Engineer: The target is a phasin domain-containing protein from Pseudorhizobium.

Target sequence: MFSFDNASKSMETMEEMLKGYSDMTKGFQLIAAEATDYSRRSFNEMTAFMESLMSARGMEEAYQIQTGYMKSSYDAFVAEAAKFGELYSQLAKTGYKLQPQPSTAVSTEVVAADAA

Starting minibinder: NSSSSAGFFFAMSFLDDDEQFRVLKRFLLSQFKGQLQSNRSFHDFIHAASGDADEDEFREFDRRYDEAFRRLDEFKRRLARAA

Here is the predicted structure of the unmutated complex.
């Protein structure tokens, strides 16, 4: 009787930890996907800049190309920082769920290694 | 590093316009190569952390990186020969 109550509580705790782990893995996967997308968008802008600079015919044009690229890169970085901030906030909420009892604290960074 | 930048721009003022333009292009391409390498390193790190998912897509982008570095190096060599 007493053993059944302990086993049932242990199984419920295990299920909560496994679901939290799965949710955390999905959170890391979203961050990885956004980071990949950002790096590819940045690469596309970098190559466009390189082609423009190679085609520039004078110093005035080259400076305008450089200045435009710097502004676009800054704006993209600021927008991306906001996106990562939101994604990290969602992941932190998942990490909070993984501390139900003297925590076998699973840091949010550890889960990324299991994402495939 | 303002003293390095000031020295660079001061030295350029003694060059004719065509030489100034070539020097500026080489300078900008050198800075750009560093940025491209960092972007590649970041992209590769995310791929390694994500496992084998989207392997064909990552391989295609790796080819794009190789092409970009090849074009950059060729352009820098052509600027060096033009003098």
């Amino acid at each position: 009787m007493f053993s059944f109550d302990n086993a049932s509580k242990s199984m419920e705790t295990m299920e909560e930890m496994l679901k939290g782990y799965s949710d955390m893995t999905k959170g890391f996967q979203l961050i990885a996907a956004e980071a990949t997308d950002y790096s590819r968008r940045s690469f596309n802008e970098m190559t466009a800049f390189m082609e423009s600079l190679m085609s520039a015919r004078g110093m005035e044009e080259a400076y305008q190309i450089q200045t435009g690229y710097m502004k676009s890169s800054y704006d993209a970085f600021v927008a991306e920082a906001a996106k990562f901030g939101e994604l990290y906030s969602q992941l932190a909420k998942t990490g909070y769920k993984l501390q139900p009892q003297p925590s076998t604290a699973v840091s949010t960074e550890v889960v990324a290694a299991d994402a495939a | 590093n303002s003293s390095s930048s000031a020295g660079f721009f001061f030295a350029m003022s003694f060059l004719d316009d065509d030489e100034q333009f070539r020097v500026l292009k080489r300078f900008l391409l050198s800075q750009f190569k560093g940025q491209l390498q960092s972007n590649r390193s970041f992209h590769d790190f995310i791929h390694a952390a994500s496992g084998d998912a989207d392997e064909d897509e990552f391989r295609e982008f790796d080819r794009r990186y190789d092409e970009a570095f090849r074009r950059l190096d060729e352009f820098k060599r052509r600027l060096a020969r033009a003098a």

Analyst: All structures and binding effects here are computed predictions, not measurements.

Engineer: The first step makes two edits to the binder, Asn39 to Phe and Arg64 to Gln. How do they affect the favourability of binding?

Analyst: It is predicted to fall sharply. In the starting design, Asn39 on helix 2 hydrogen bonds to the backbone of target Ser39 and rests against target Met46, while Arg64 on helix 3 lies against target Phe43. The variant has no reliable bound structure. Phenylalanine is bulky and cannot make that hydrogen bond, which may matter, but either edit could be responsible. The starting design remains the current lead.

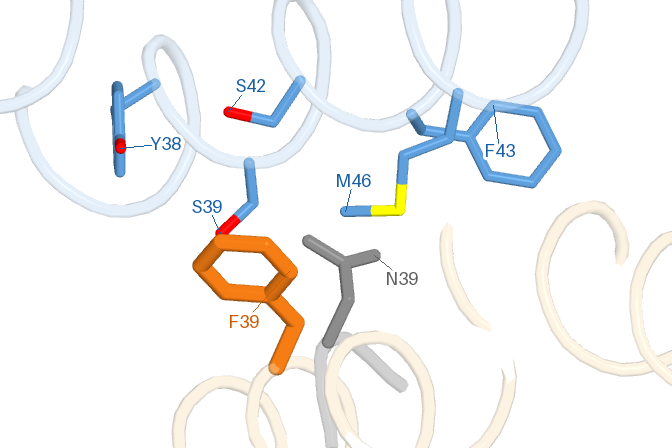
Asn39 to Phe near target Ser39, Phe43 and Met46, with the old side chain gray, the new one orange and target residues blue. Here and below, any dashes link polar atoms that lie close in one sampled model; the text follows the consensus of the predictions, so the two can differ.

Engineer: Relative to the current lead, would Gln35 to Thr raise or lower binding?

Analyst: Neither; predicted binding is about the same. Gln35, on helix 2, hydrogen bonds to target Tyr69. The shorter threonine gives up that bond and touches target Met46 instead. Either the new contact compensates or the bond contributes little. The edit is not kept.

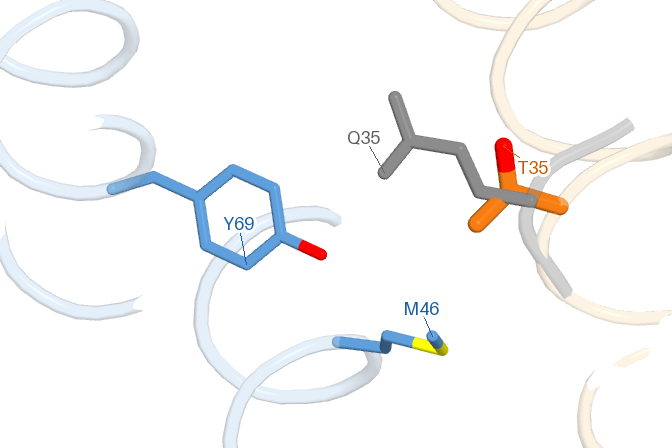
Gln35 to Thr beside target Met46 and Tyr69.

Engineer: Does Asn39 to Thr, together with Glu57 to Phe, cost us anything?

Analyst: Yes, a great deal of predicted binding, so both are dropped. Glu57, on helix 3, lies against target Arg40 and forms a salt bridge with it, which phenylalanine cannot do. Threonine is polar, but may be too short to reproduce the backbone bond of Asn39. With no dependable placement of this variant on the target, the two effects cannot be separated.

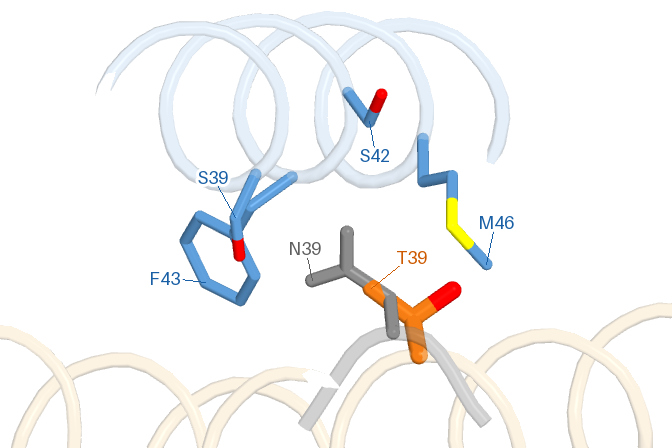
Asn39 to Thr near target Ser39, Ser42, Phe43 and Met46.

Engineer: Following Phe61 to Met, how does the binder compare with the current lead?

Analyst: It is expected to bind comparably. Phe61, on helix 3, sits against target Arg40 and Phe43, and the flexible, nonpolar methionine reaches both, so the ring appears dispensable. Nearby, binder His43 loses its contact with target Ser39 and its hydrogen bond to target Arg40, at no evident net cost. The current lead keeps Phe61.

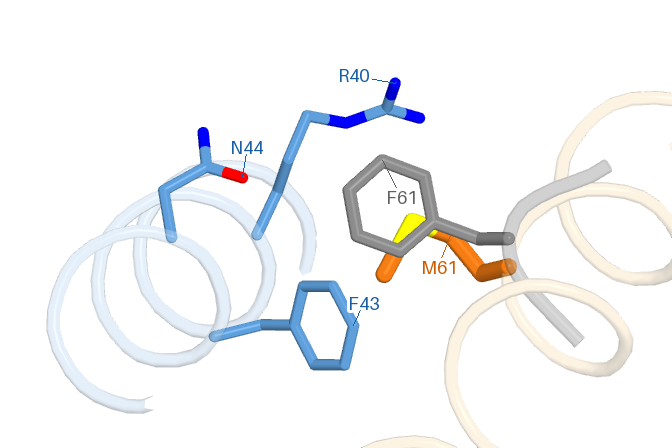
Phe61 to Met beside target Arg40, Phe43 and Asn44.

Engineer: How does Arg71 to Tyr alter the interaction between binder and target?

Analyst: The predicted interaction is greatly diminished. Arg71, on helix 3, forms a salt bridge with target Glu51. Tyrosine settles against target Met50 and Met54 instead, but brings no positive charge. I infer that the added nonpolar contact is a poor substitute for the charge pair. Arg71 stays.

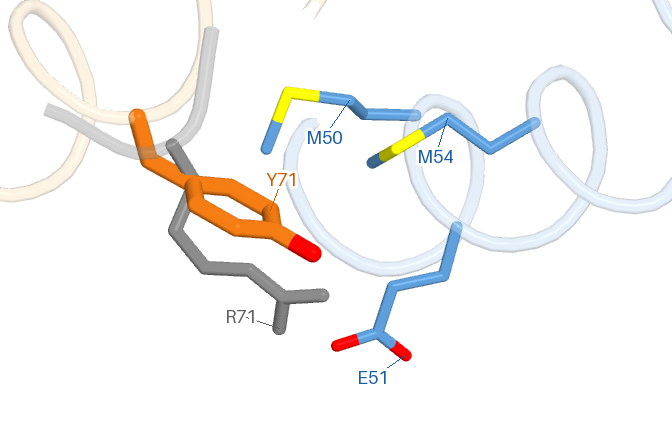
Arg71 to Tyr among target Met50, Glu51 and Met54.

Engineer: What happens to the favourability of binding with Asn39 to Phe plus Arg71 to Phe?

Analyst: It drops steeply in the prediction, and neither edit is kept. The new rings can supply neither the hydrogen bond to the backbone of target Ser39 nor the salt bridge to target Glu51, and no trustworthy complex emerges. An aromatic at binder position 71 already does badly alone, so this says little about position 39 itself.

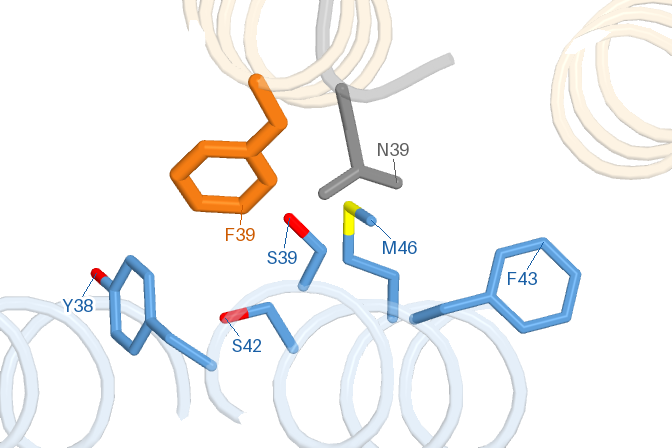
Asn39 to Phe beside target Tyr38, Ser39, Ser42, Phe43 and Met46.

Engineer: Would Leu24 to Phe with Ala68 to Arg be expected to raise or lower binding?

Analyst: Lower it, most likely by a wide margin. Leu24, on helix 2, touches target Met59 and Tyr63, and Ala68, on helix 3, sits against target Phe43. Both edits add bulk, and the second also puts a charge where a methyl group meets an aromatic ring. Crowding is plausible, but the variant's bound position is too uncertain to show it. The current lead is unchanged.

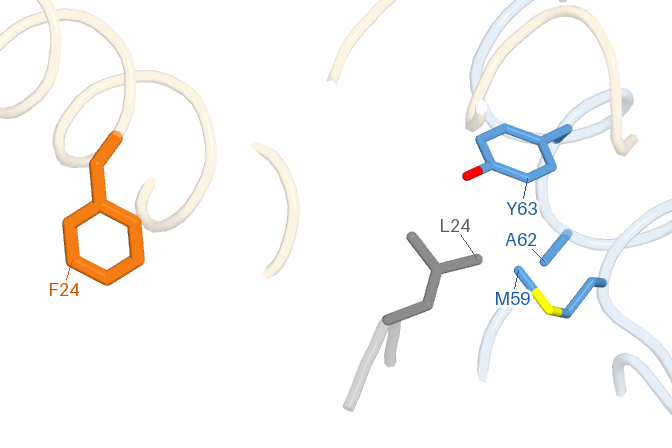
Leu24 to Phe, with the variant laid onto the earlier design's pose, near target Met59, Ala62 and Tyr63.

Engineer: Is there any cost to Arg71 to Leu by itself?

Analyst: Yes, a large predicted loss, and the edit is discarded. Leucine cannot pair with target Glu51, and no reliable bound structure is found. Since an aliphatic side chain does badly here as well as an aromatic one, the likely common cause is losing arginine's positive charge and long reach.

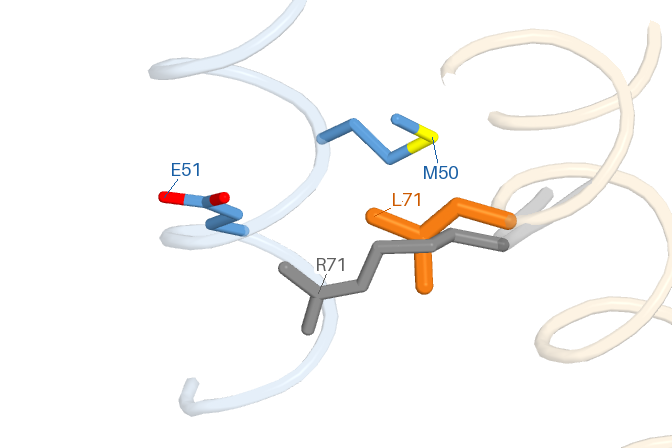
Arg71 to Leu near target Met50 and Glu51.

Engineer: After Leu24 to Phe and Gln35 to Glu, how does the binder compare with the current lead?

Analyst: It is predicted to bind better, and becomes the current lead. Phe24 keeps the contact with target Met59 and trades target Tyr63 for Ala62, whose small side chain may leave room for a ring. Glu35 retains the hydrogen bond to target Tyr69, and a carboxylate is a good acceptor for a tyrosine hydroxyl. Binder Lys25 loses its bond to the backbone of target Ala56.

Neither edit can take the credit alone. Still, Phe24 is evidently tolerated here, which makes Arg68 the likelier cause of the earlier loss.

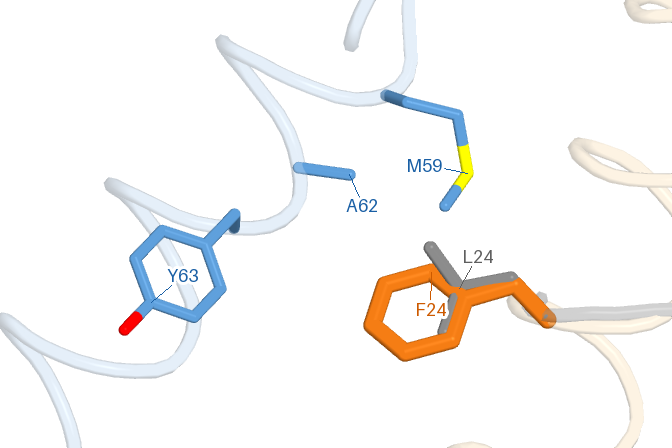
Leu24 to Phe against target Met59, Ala62 and Tyr63.

Engineer: With those carried forward, how does Phe32 to Leu alter the interaction?

Analyst: The modelled interaction is enhanced, making this the current lead. Position 32, in the middle of helix 2, faces a hydrophobic patch of target Met46, Phe49 and Met50, and leucine touches the same residues as phenylalanine. Elsewhere, binder Glu35 gains contact with target Met46, and binder Arg71 adds close packing with target Glu51. The smaller side chain may let the helices seat more snugly.

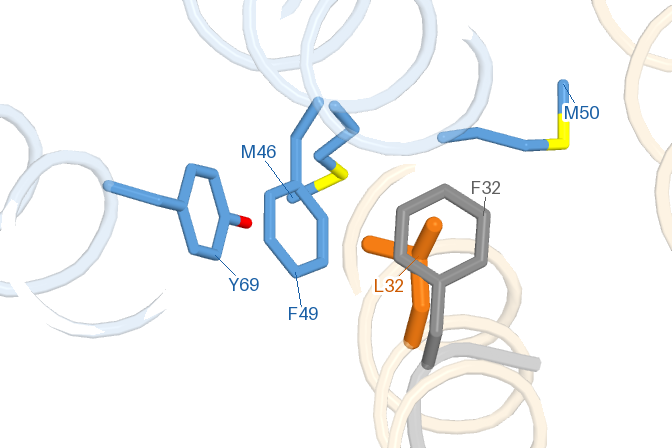
Phe32 to Leu beside target Met46, Phe49, Met50 and Tyr69.

Engineer: How is the favourability of binding affected by Val23 to Arg?

Analyst: It is essentially unaffected in the prediction. Position 23 is on helix 2, but neither valine nor arginine makes a lasting contact with the target, so the new charge seems to find no partner there. Val23 stays.

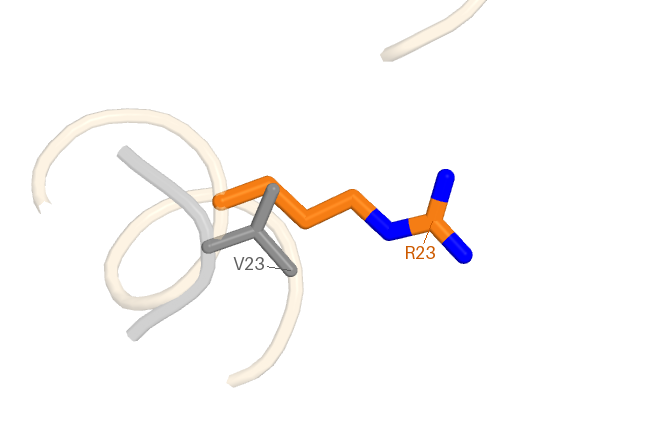
Val23 to Arg, with no target residue close enough to draw.

Engineer: Should Phe21 to His raise or lower binding relative to the current lead?

Analyst: Neither; it is expected to leave binding about level. Phe21, early in helix 2, covers the target's loop of Ala56, Arg57 and Gly58, along with Met59 and Ala62. The smaller, more polar histidine loses the alanines but keeps the rest. Meanwhile binder Lys25 gains hydrogen bonds to the backbone of target Leu53 and Ala56, which may offset the loss. The edit is not adopted.

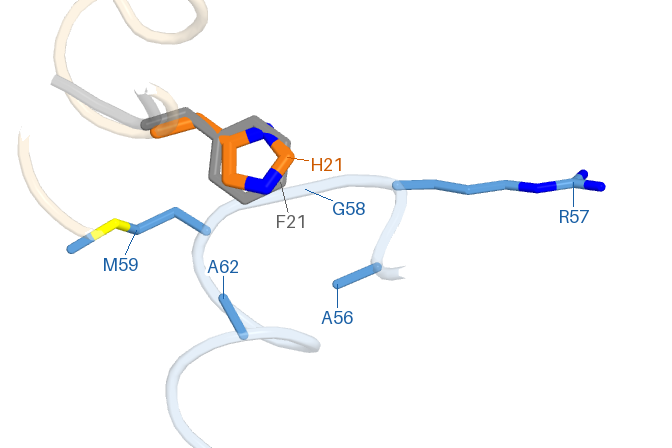
Phe21 to His along target Ala56, Arg57, Gly58, Met59 and Ala62.

Engineer: Does Ser30 to Thr cost us any binding?

Analyst: No, predicted binding holds. Neither side chain at this helix 2 position engages the target consistently, so an extra methyl group has little to act on. The current lead keeps Ser30.

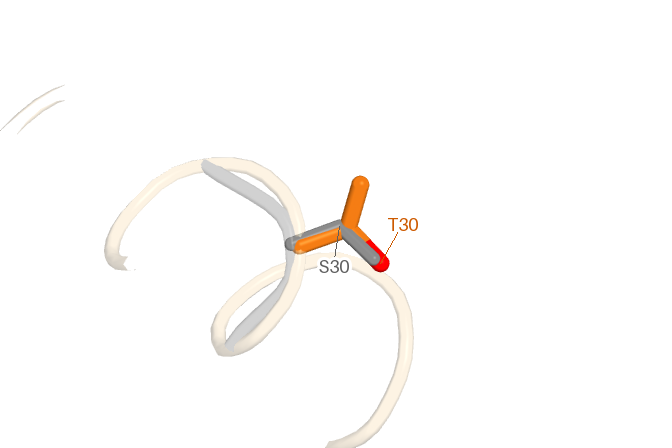
Ser30 to Thr, with no target residue within drawing range.

Engineer: Following Leu32 to Phe and Phe58 to Leu, how does the binder compare?

Analyst: It is predicted to bind far worse, and both edits are dropped. Phe32 again meets target Met46, Phe49 and Met50, but binder Glu35 and Leu36 lose touch with target Met46, and binder Arg71 with target Met50. That fits the idea of a ring holding its neighbours away.

On helix 3, Phe58 only grazes target Arg40, and leucine makes no persistent contact. The earlier comparison at position 32 suggests the reversal explains part of the loss. Leu58 may add to it, perhaps through the binder's own packing.

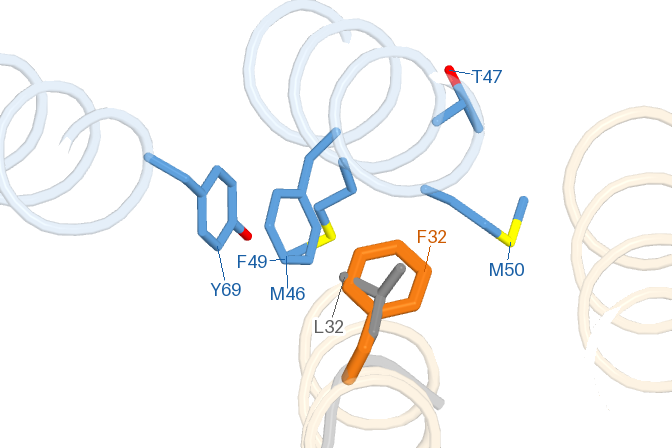
Leu32 to Phe among target Met46, Thr47, Phe49, Met50 and Tyr69.

Engineer: What does Gly7 to Ala do to the interaction?

Analyst: It leaves the predicted interaction much as it is. Position 7 lies in helix 1 and has no regular contact with the target before or after. Alanine generally favours a helix more than glycine does, but no binding benefit shows, and the edit is not kept.

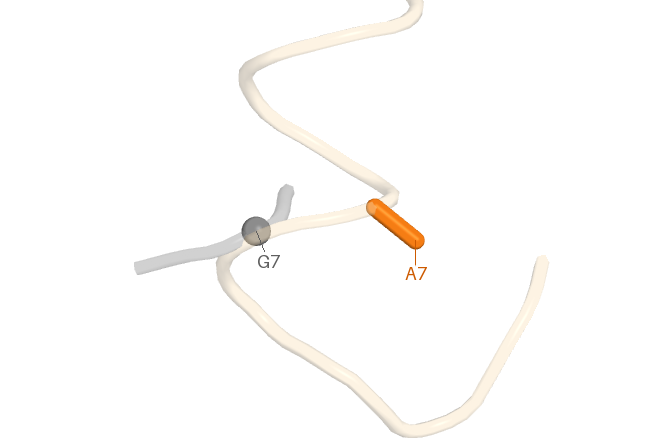
Gly7 to Ala, with no target residue near enough to show.

Engineer: How do Lys25 to Leu and Ile46 to Val together affect the favourability of binding?

Analyst: It is computed to stay about the same. Both sit on helix 2 and keep their partners: Leu25 lies against target Leu53, and Val46 against target Ala32 and Ala35. Binder Phe75 gains contact with target Leu53 as binder Leu29 loses it, and binder Arg71 loses its packing against target Met50 and Glu51, though the salt bridge persists. Preserved nonpolar contact may explain the tolerance. Neither edit is carried forward.

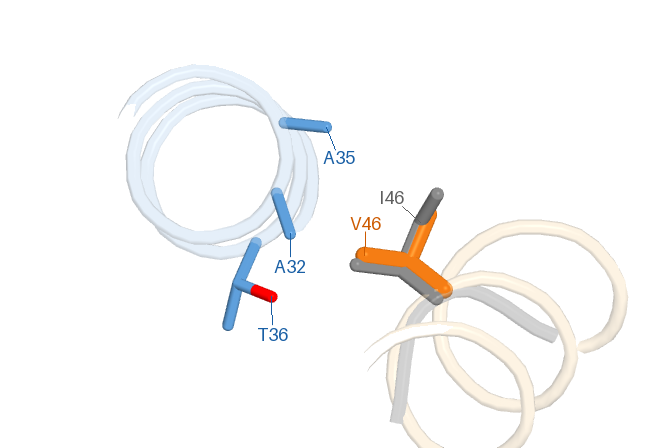
Ile46 to Val facing target Ala32, Ala35 and Thr36.

Engineer: Would Phe61 to Asp be expected to raise or lower binding?

Analyst: Neither, most likely. Aspartate gives up the ring's packing against target Arg40 and Phe43, and forms a salt bridge with that arginine. Binder His43 shifts its hydrogen bond from target Arg40 to target Ser39, and binder Glu57 loses its packing on the arginine. Together with the methionine result, this suggests the position can work through either nonpolar contact or charge. Phe61 stays.

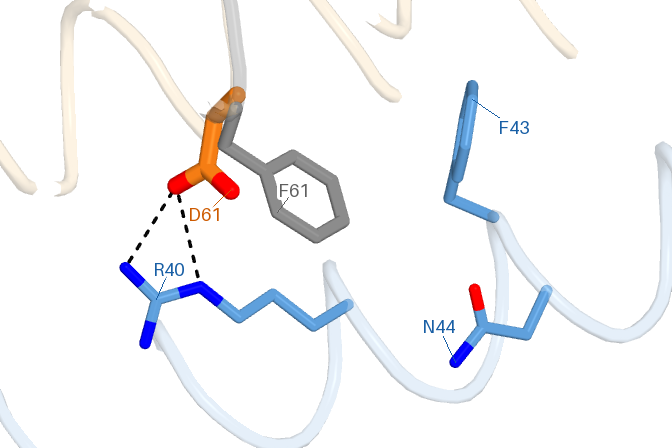
Phe61 to Asp next to target Arg40, Phe43 and Asn44.

Engineer: Do we lose anything with Glu35 to Arg?

Analyst: No, binding holds in the prediction. Glu35 touches target Met46 and hydrogen bonds to target Tyr69, whereas arginine lies against both without the bond. As with threonine earlier, the bond appears replaceable, and even reversing the charge makes little difference. The current lead keeps Glu35.

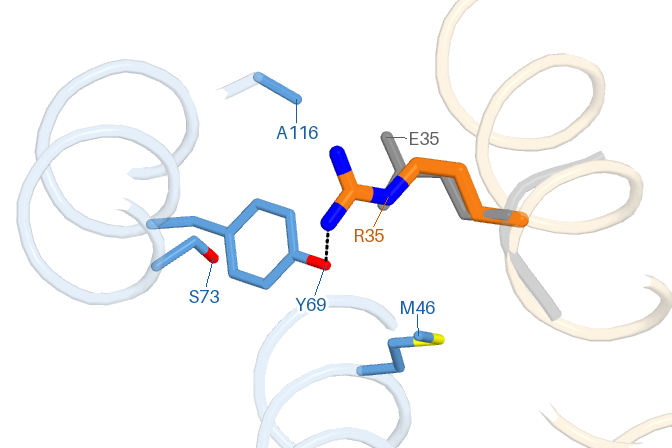
Glu35 to Arg near target Met46, Tyr69 and Ser73.

Engineer: Which design comes out best overall?

Analyst: The one carrying Leu24 to Phe, Gln35 to Glu and Phe32 to Leu. It is predicted to bind far better than the starting design, with a confidently modelled interface.

Its sequence: NSSSSAGFFFAMSFLDDDEQFRVFKRFLLSQLKGELQSNRSFHDFIHAASGDADEDEFREFDRRYDEAFRRLDEFKRRLARAA

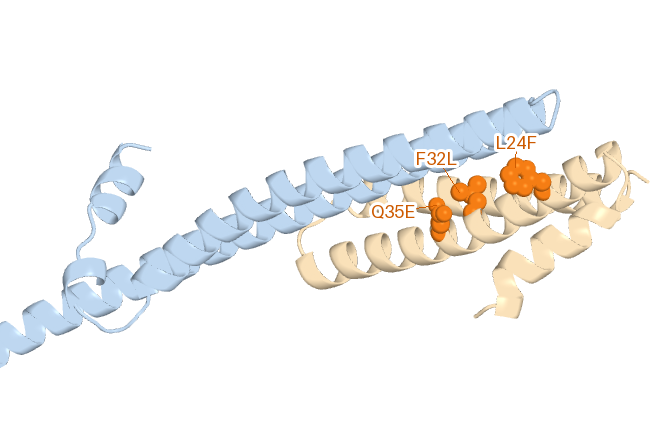
The whole final complex, with the target pale blue, the binder pale orange and side chains that differ from the start as orange spheres.

Engineer: What does this target want from a binder?

Analyst: The predictions favour a long, mostly hydrophobic face built from helices 2 and 3. At its centre, binder position 32 prefers leucine to phenylalanine against target Met46, Phe49 and Met50. Binder Leu28 and Leu29 cover target Leu53, while binder Leu36, Tyr65 and Ala68 surround target Phe43, and binder Leu72, Phe75 and Leu79 cover the patch around target Met50 and Met54. At the ends, binder Phe21 and Phe24 meet the region around target Met59, and binder Phe42 and Ile46 meet target Ala35. Phe24 and Glu35 improve predicted binding as a pair.

Among polar contacts, the clearest preference is for binder Arg71 opposite target Glu51; avoid replacing it with an uncharged, hydrophobic side chain. It also looks prudent to keep binder Asn39 for the backbone of target Ser39, binder Glu57 for target Arg40, and a small residue at binder position 68, though the losses there all come from paired edits.

Binder positions 21, 35 and 61 accept different chemistry with little predicted change, and the edits at 7, 23 and 30, away from the target, offer nothing. Above all, the predictions favour a close hydrophobic fit without excess central bulk, with the salt bridge to target Glu51 intact.